# Mutating a nanobody against LSm8

The target is the U6 snRNA-associated Sm-like protein LSm8 from leotiomyceta.

Target sequence: MSFIPVKEYLNSVVRVITIDGRTYQGVLTAIDNQTNLVLTSTEERTIQPAESDAENKLEPMGVFIIRGDLVLMCGLVDEEMDASIDWMKVKGGPIESTKHT

Starting nanobody, with each chain numbered sequentially: QVQLVESGGGMVQPGGSLRLSCAASGFTFSDAIMSWVRRAPGKGPEWVSTILQNSDFTYYADSVKGRFTISRDNAKNTLYLQMNSLKPEDTALYYCARQRPIARIEDGYDYWGQGTQVTVSS

Structure prediction before any mutation:
């Protein structure tokens, strides 16, 4: 994946994948020069792979800090597409409903 | 071993000011996101303020915004909290805390100091 200018996402809803494989979605409220992120209205999303019988989980986290060296991926959320998906039922990867421009 | 030692607390009248300090050792201070947390009598911990590694961003609880200023001096391994326009409801034990790198701001700490008491009363 090529470099993404995350500063342009400030004050937008983003989805962040951390290097430990967890997914967080929230409003990108702050970013510093080392790509440390502050998200607000943050939700952790646990989306199960297709072969799993475990339930998906959407857990509110509030104001959330992610240190920049632990960010694997950060993408803008397509809010209309995101709202149309039943995240409790979907299976697969965490990047669905991010913008693909 | 990580040590965080707070100082600068005391008794002050409403409207007064105090400056808290936190001396840090046992870790690379400049790599850490740091917070102030307070605990009023009979209450659980309340997040006060957070500062990123290089002072680029500061963040405050609504109850202290505009009155308190967090800062750090990475060369001296010291975190500060300037508290102005103090109110009786600011009375609490104030802790310096190290933030975990992926965490909720309100409870994502891995080390705390022993705290310094701030008492605001006439």

All structures and binding effects here are computed predictions, not laboratory measurements.

## Trial 1: R100→P + A103→G + I105→P

Problem: In the binder's CDR3, A103 and I105 form backbone hydrogen bonds with target I65 and V63, while R100 has no stable partner. What do two prolines and a glycine do?

Solution: Predicted binding is greatly reduced, and no reliable complex emerges. Proline lacks a backbone NH and glycine adds flexibility, so pairing with the target strand may suffer.

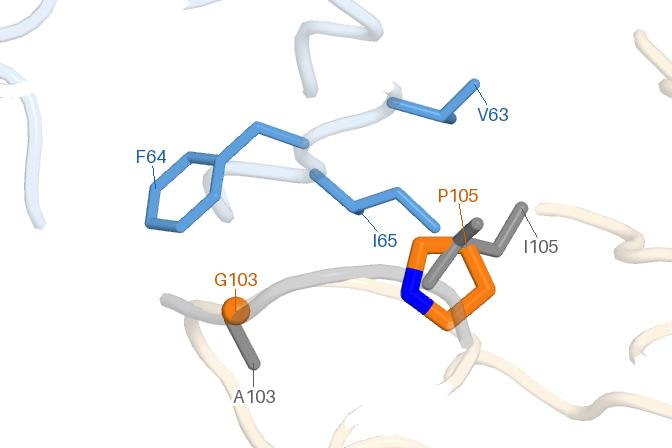
I105→P and A103→G beside target V63, F64 and I65, with old side chains gray, new ones orange and target residues blue. The close-ups each come from a single predicted structure, whose polar contacts are dashed; the description keeps to bonds found in a majority of the models.

## Trial 2: F57→W + R104→D

Problem: CDR2's F57 rests on target A30 and V38, and CDR3's R104 on M61 and F64. How do tryptophan and aspartate compare?

Solution: They underperform badly in silico, leaving the binder's placement uncertain. Aspartate may be too short to replace arginine's packing, or tryptophan too bulky.

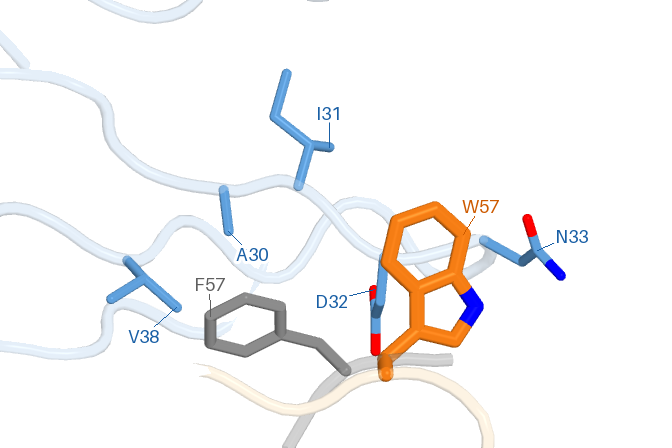
F57→W near target A30, D32 and V38.

## Trial 3: Y59→G + P101→S + A103→S

Problem: CDR2's Y59 touches target V63, CDR3's P101 meets R67 and L70, and A103 pairs with I65. What follows from glycine and two serines?

Solution: Predicted binding is essentially unchanged, and the parent stays. G59 loses V63 and S101 loses L70, but both serines keep their backbone bonds, and binder D31 gains a backbone hydrogen bond to R67. Backbone pairing may matter more than the lost packing.

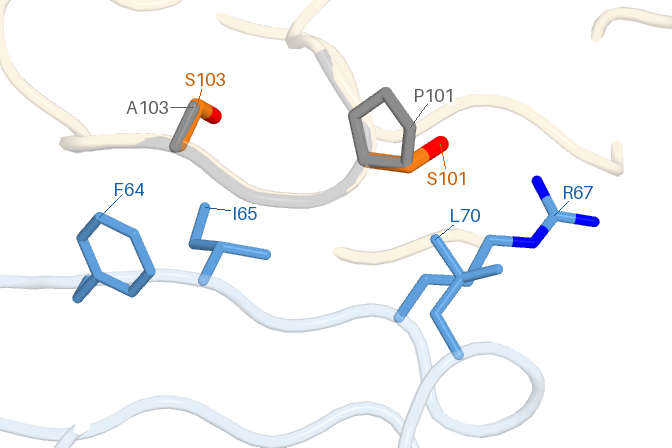
P101→S and A103→S with target I65, R67 and L70.

## Trial 4: A103→I + R104→L + I105→Y

Problem: These CDR3 residues line target M61, V63, F64 and I65. How does that nonpolar strand receive isoleucine, leucine and tyrosine?

Solution: The set is expected to hurt severely and yields no trustworthy structure. Extra bulk at 103 or 105 could hold the backbones apart.

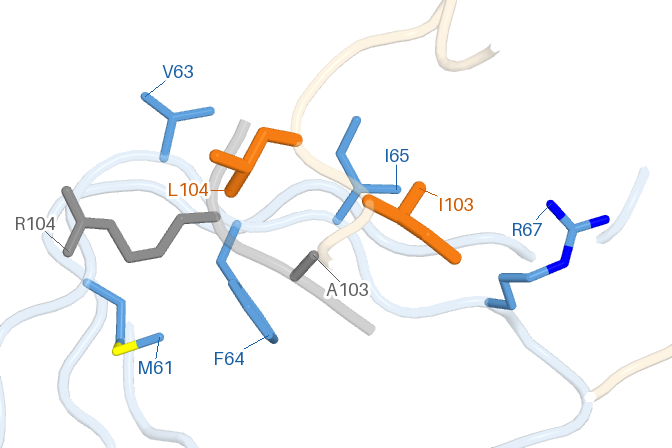
A103→I and R104→L along target M61, F64 and I65.

## Trial 5: F57→I + P101→D + R104→T

Problem: Binder F57 contacts target A30 and V38, P101 contacts R67 and L70, and R104 contacts M61 and F64. What if they become isoleucine, aspartate and threonine?

Solution: Predicted binding falls steeply, with no dependable docking. Lost packing may outweigh any attraction between aspartate and target R67.

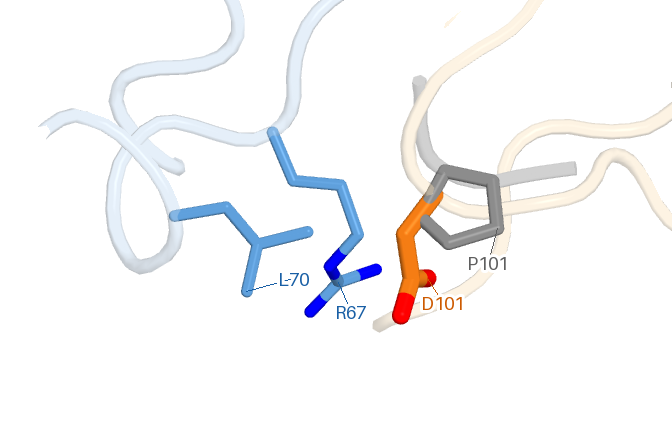
P101→D beside target R67 and L70.

## Trial 6: D31→Q + Q53→E + A103→H

Problem: CDR1's D31 grazes target R67, CDR2's Q53 hydrogen-bonds to N36, and A103 pairs with I65. What does relocating a negative charge and adding histidine do?

Solution: The variant strongly underperforms in silico and cannot be placed reliably. Histidine may crowd the paired strands, or glutamate may repel target D32.

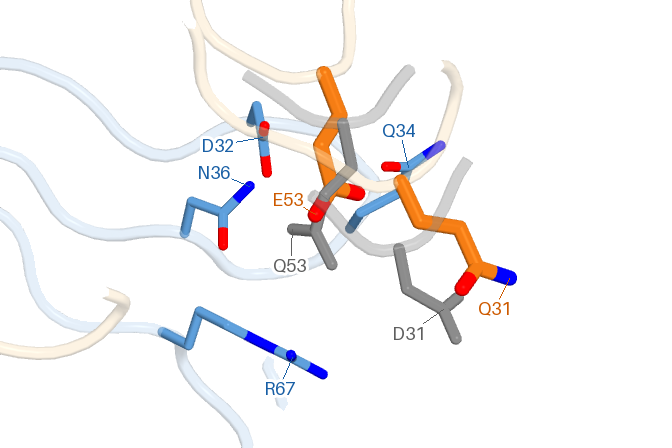
Q53→E and D31→Q near target D32, N36 and R67.

## Trial 7: D31→K + A103→R

Problem: Binder D31 lightly contacts target R67, and A103 bonds to I65. What if both become positively charged?

Solution: Predicted binding is much reduced, and the complex is unresolved. Lysine could repel R67, while arginine may not fit at 103.

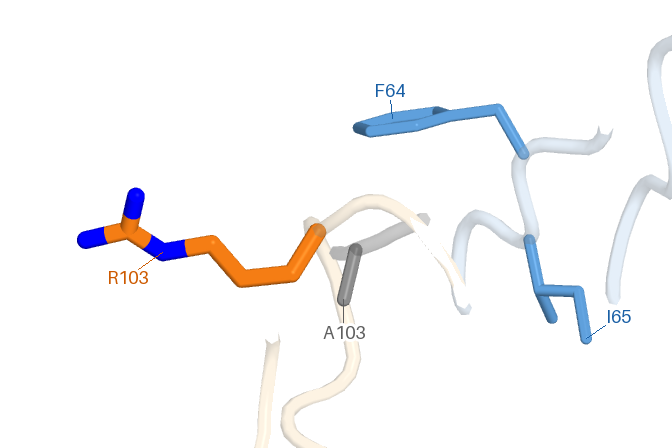
A103→R beside target F64 and I65.

## Trial 8: Y59→L + I102→M + A103→S

Problem: Binder Y59 touches target V63, A103 pairs with I65, and CDR3's I102 nestles among T18, Y24, F64, I66 and L70. How does this trio of mutations fare?

Solution: It outperforms the parent in silico, and all three mutations carry forward. L59 now meets target V38, M102 keeps isoleucine's partners except L70, and S103 retains the backbone bond. Leucine or flexible methionine may fit the nonpolar surface better, though neither is tested alone.

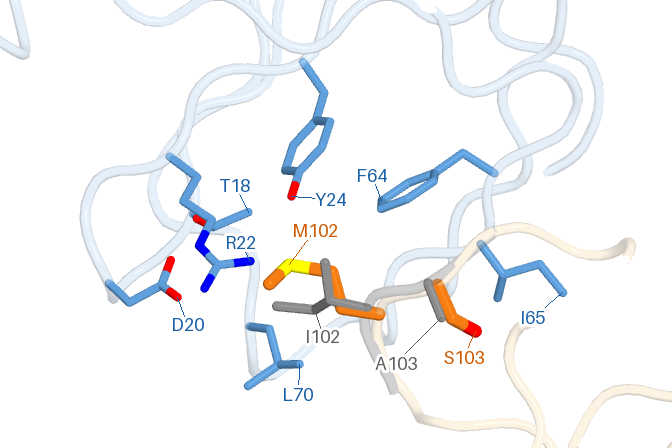
I102→M and A103→S among target T18, Y24, F64 and I65.

## Trial 9: L52→F + R104→F

Problem: In the new parent, CDR2's L52 lies against target D32 and N36, and R104 against M61 and F64. What do two phenylalanines bring?

Solution: They are expected to hurt considerably. F52 adds target V38 and I65, F104 trades F64 for G62, and binder N54 bonds to Q34. Binder D56 also approaches target D32, so repulsion and the lost F64 contact may outweigh the gains.

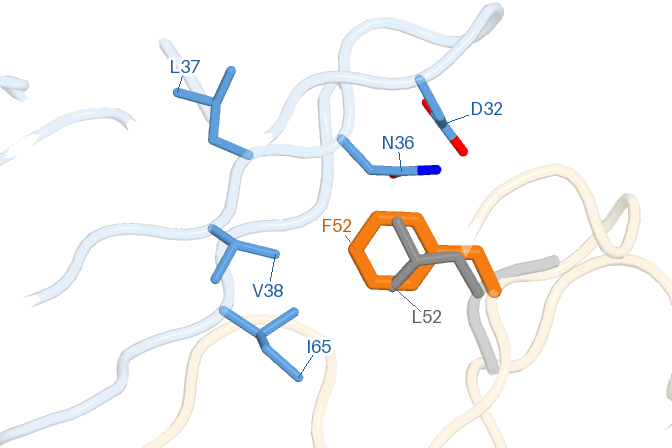
L52→F with target D32, N36, V38 and I65.

## Trial 10: I33→D + P101→F

Problem: CDR1's I33 brushes target I65, while P101 pairs with R67's backbone and touches L70. What happens with aspartate and phenylalanine?

Solution: Predicted binding drops sharply. F101 contacts target N36 and R67 but loses the backbone bond, and D33 sits near the like-charged target D32. These costs probably exceed what binder M102 gains at I65 and L70.

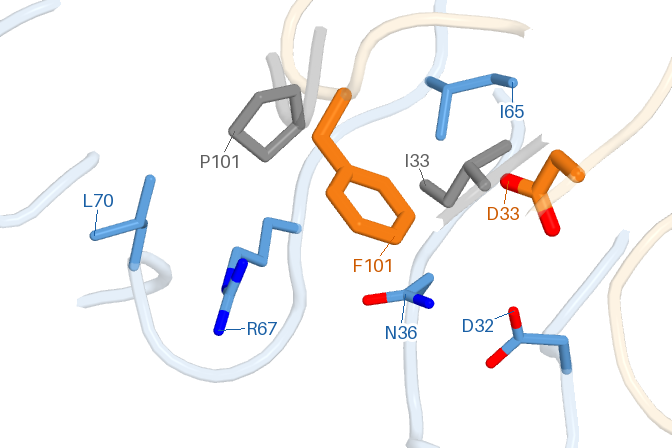
P101→F and I33→D near target D32, N36 and R67.

## Trial 11: M102→W + S103→L + R104→W

Problem: Binder M102 contacts target T18, Y24, F64 and I66, S103 pairs with I65, and R104 covers M61 and F64. How do larger hydrophobic residues fare?

Solution: They underperform heavily in silico, without a credible bound arrangement. The added bulk may stop CDR3 from settling against the strand.

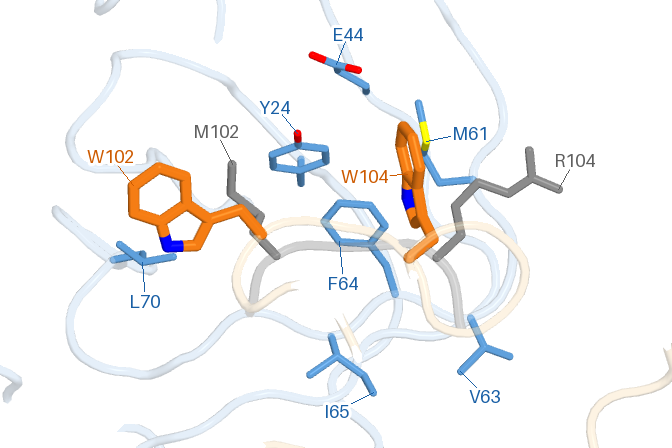
M102→W and R104→W laid onto the parent's pose, near target Y24, M61 and F64.

## Trial 12: N54→G + L59→Y + R104→P

Problem: CDR2's N54 skims target D32, N33 and Q34, L59 touches V38, and R104 spans M61 and F64. What do glycine, tyrosine and proline change?

Solution: Predicted binding is greatly reduced. G54 only grazes D32, Y59 returns to V63, and P104 keeps only F64. Losing the M61 and V38 contacts is a plausible cause.

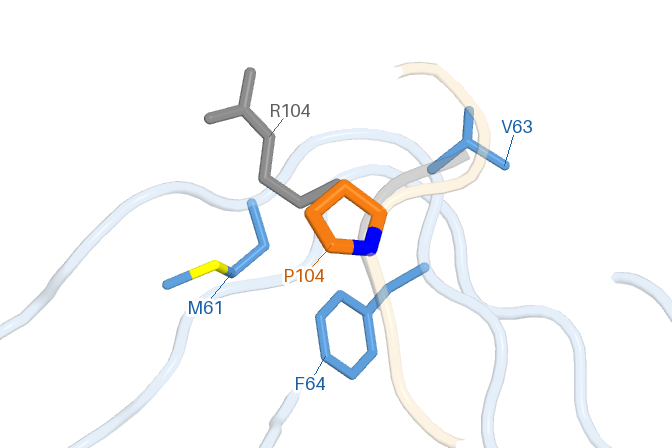
R104→P beside target M61, V63 and F64.

## Trial 13: D56→Y + R104→L

Problem: CDR2's D56 just reaches target N33, and R104 leans on M61 and F64. What if tyrosine and leucine replace these charges?

Solution: The pair is expected to hurt substantially. Y56 remains peripheral, L104 keeps both partners and adds G62, and binder P101 loses target L70. These modest shifts do not explain so large a decline.

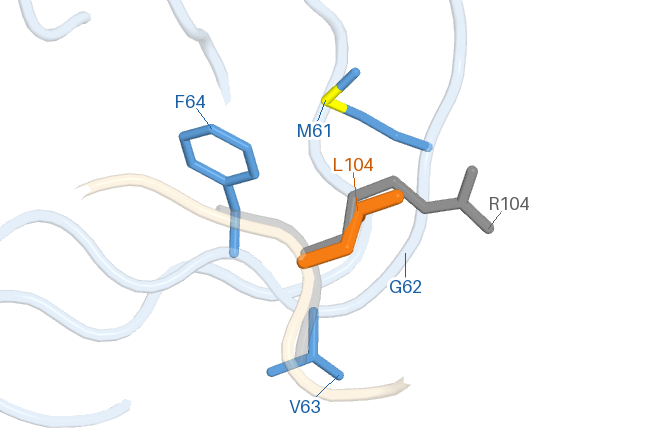
R104→L with target M61, G62 and F64.

## Trial 14: L52→R + F57→I

Problem: Binder L52 adjoins target D32 and N36, and F57 covers A30, I31 and D32. How do arginine and isoleucine compare?

Solution: They underperform by a wide margin in silico, although R52 forms a salt bridge with D32 and I57 keeps the same partners. Binder D56 nears target D32 and M102 loses target Y24, which may cost more than the bridge supplies.

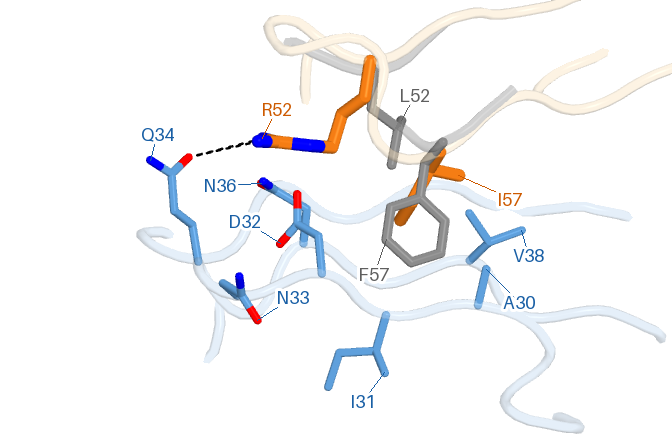
F57→I and L52→R near target A30, D32 and N36.

## Trial 15: I33→V + S103→V

Problem: Binder I33 has slight contact with target I65, whose backbone bonds to S103. What does valine do at both positions?

Solution: Predicted binding is far lower, and no clear binding mode appears. Since I33 makes little contact, branching at 103 is the likelier cause.

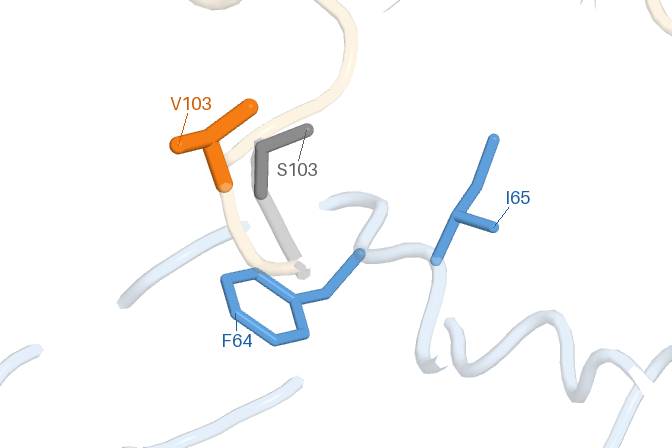
S103→V beside target F64 and I65.

## Trial 16: Q53→T + Q99→W + P101→V

Problem: Binder Q53 grazes target N36 and R67, CDR3's Q99 grazes I65, and P101 sits on R67 and L70. What follows from threonine, tryptophan and valine?

Solution: Together they are expected to hurt greatly. Yet T53 hydrogen-bonds to target D32, W99 rests on I65, V101 preserves proline's contacts, and R104 gains a salt bridge to target E59. The contacts leave this outcome unexplained.

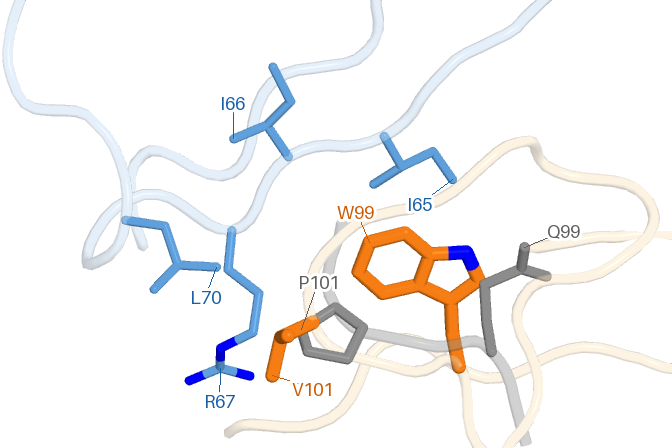
P101→V and Q99→W with target I65, R67 and L70.

## Trial 17: R104→F + I105→L

Problem: Binder R104 touches target M61 and F64, while I105 pairs with V63 and contacts I65. How do phenylalanine and leucine perform?

Solution: They markedly underperform in silico, with no convincing placement. This strand may need particular side-chain shapes as well as hydrophobicity.

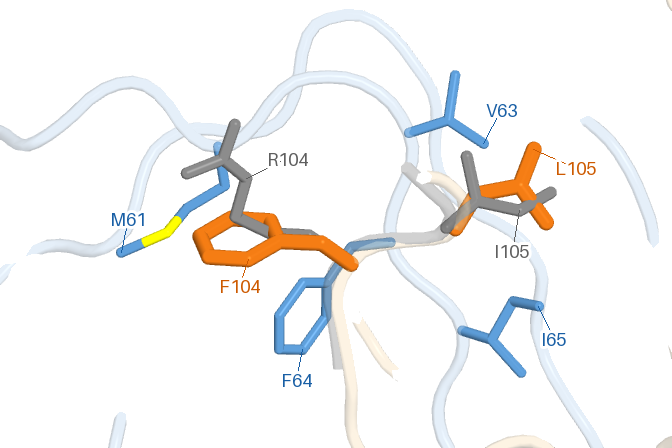
R104→F and I105→L along target M61, V63, F64 and I65.

## Trial 18: D31→E + F57→L

Problem: Binder D31 scarcely reaches target R67, and F57 lies over A30, I31 and D32. What do a longer acid and a smaller hydrophobe do?

Solution: Predicted binding is improved, and this variant becomes the parent. E31 makes a backbone hydrogen bond to R67, while L57 retains A30 and D32. The new bond or an easier fit for leucine could be responsible.

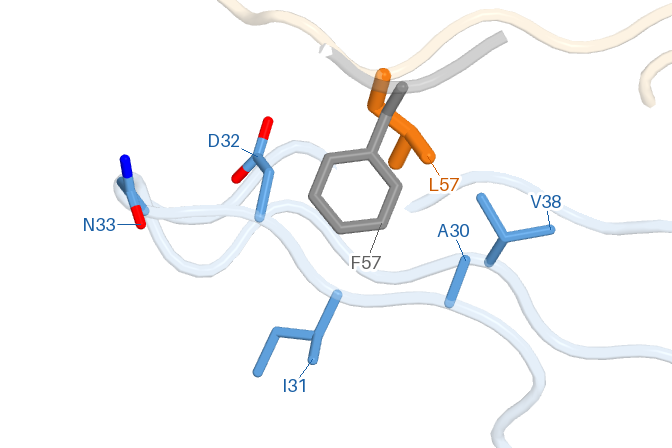
F57→L near target A30, I31 and D32.

## Trial 19: L57→F + L59→Y + M102→N

Problem: Binder L57 touches target A30 and D32, L59 touches V38, and M102 reaches T18, R22, Y24, F64 and I66. What if the original aromatics return alongside asparagine?

Solution: Predicted binding is sharply reduced. Neither aromatic holds a lasting contact, and E31 loses its bond to R67. N102 bonds to the target backbone at I65 and R67 but leaves T18, R22 and Y24, suggesting that these bonds cannot replace the lost packing.

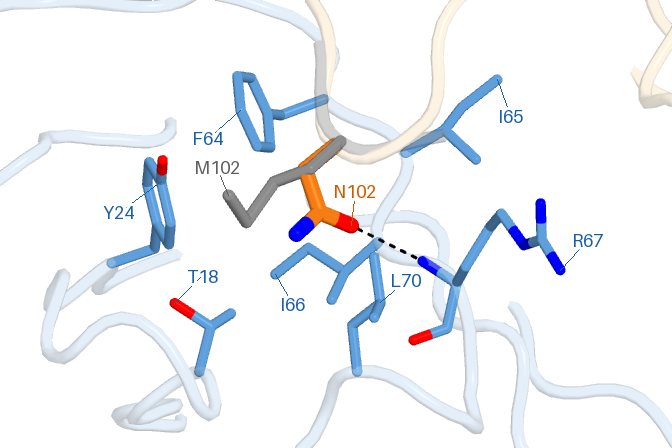
M102→N among target T18, Y24, F64, I65 and R67.

## The final design

The best design comes from trial 18 and carries D31→E + F57→L + Y59→L + I102→M + A103→S. It far outperforms the starting nanobody in silico, with a confidently modelled interface.

Final sequence: QVQLVESGGGMVQPGGSLRLSCAASGFTFSEAIMSWVRRAPGKGPEWVSTILQNSDLTLYADSVKGRFTISRDNAKNTLYLQMNSLKPEDTALYYCARQRPMSRIEDGYDYWGQGTQVTVSS

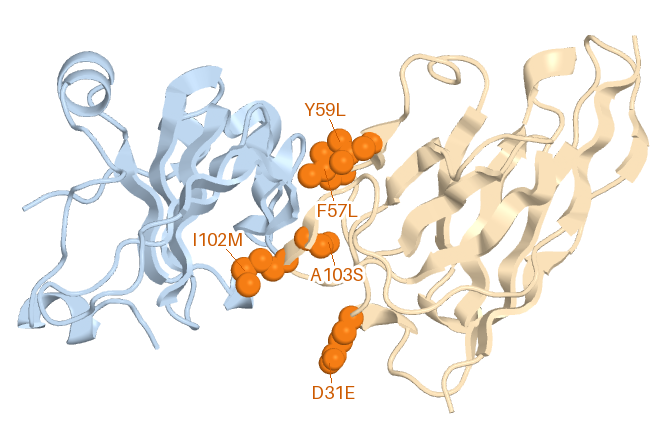
The whole final complex, with the target pale blue, the binder pale orange and side chains that differ from the start as orange spheres.

## What LSm8 wants from a binder

The predictions favor a CDR3 that pairs with the target backbone, joining binder positions 101, 103 and 105 to target R67, I65 and V63. Proline suits 101, a small alanine or serine suits 103, and isoleucine suits 105. Position 102 favors a nonpolar residue such as methionine against target T18, Y24, F64 and I66. Arginine is preferred at 104, over target M61 and F64: every variant replacing it underperforms greatly in silico.

Elsewhere, the favored binder sets L52 and Q53 against target N36, leucines at 57 and 59 against A30 and V38, and E31 against R67.

Because the mutations come in groups, these preferences are inferences. The predictions argue against bulk or branching at 103, disrupted backbone pairing, and negative charge close to target D32, even when new contacts form elsewhere.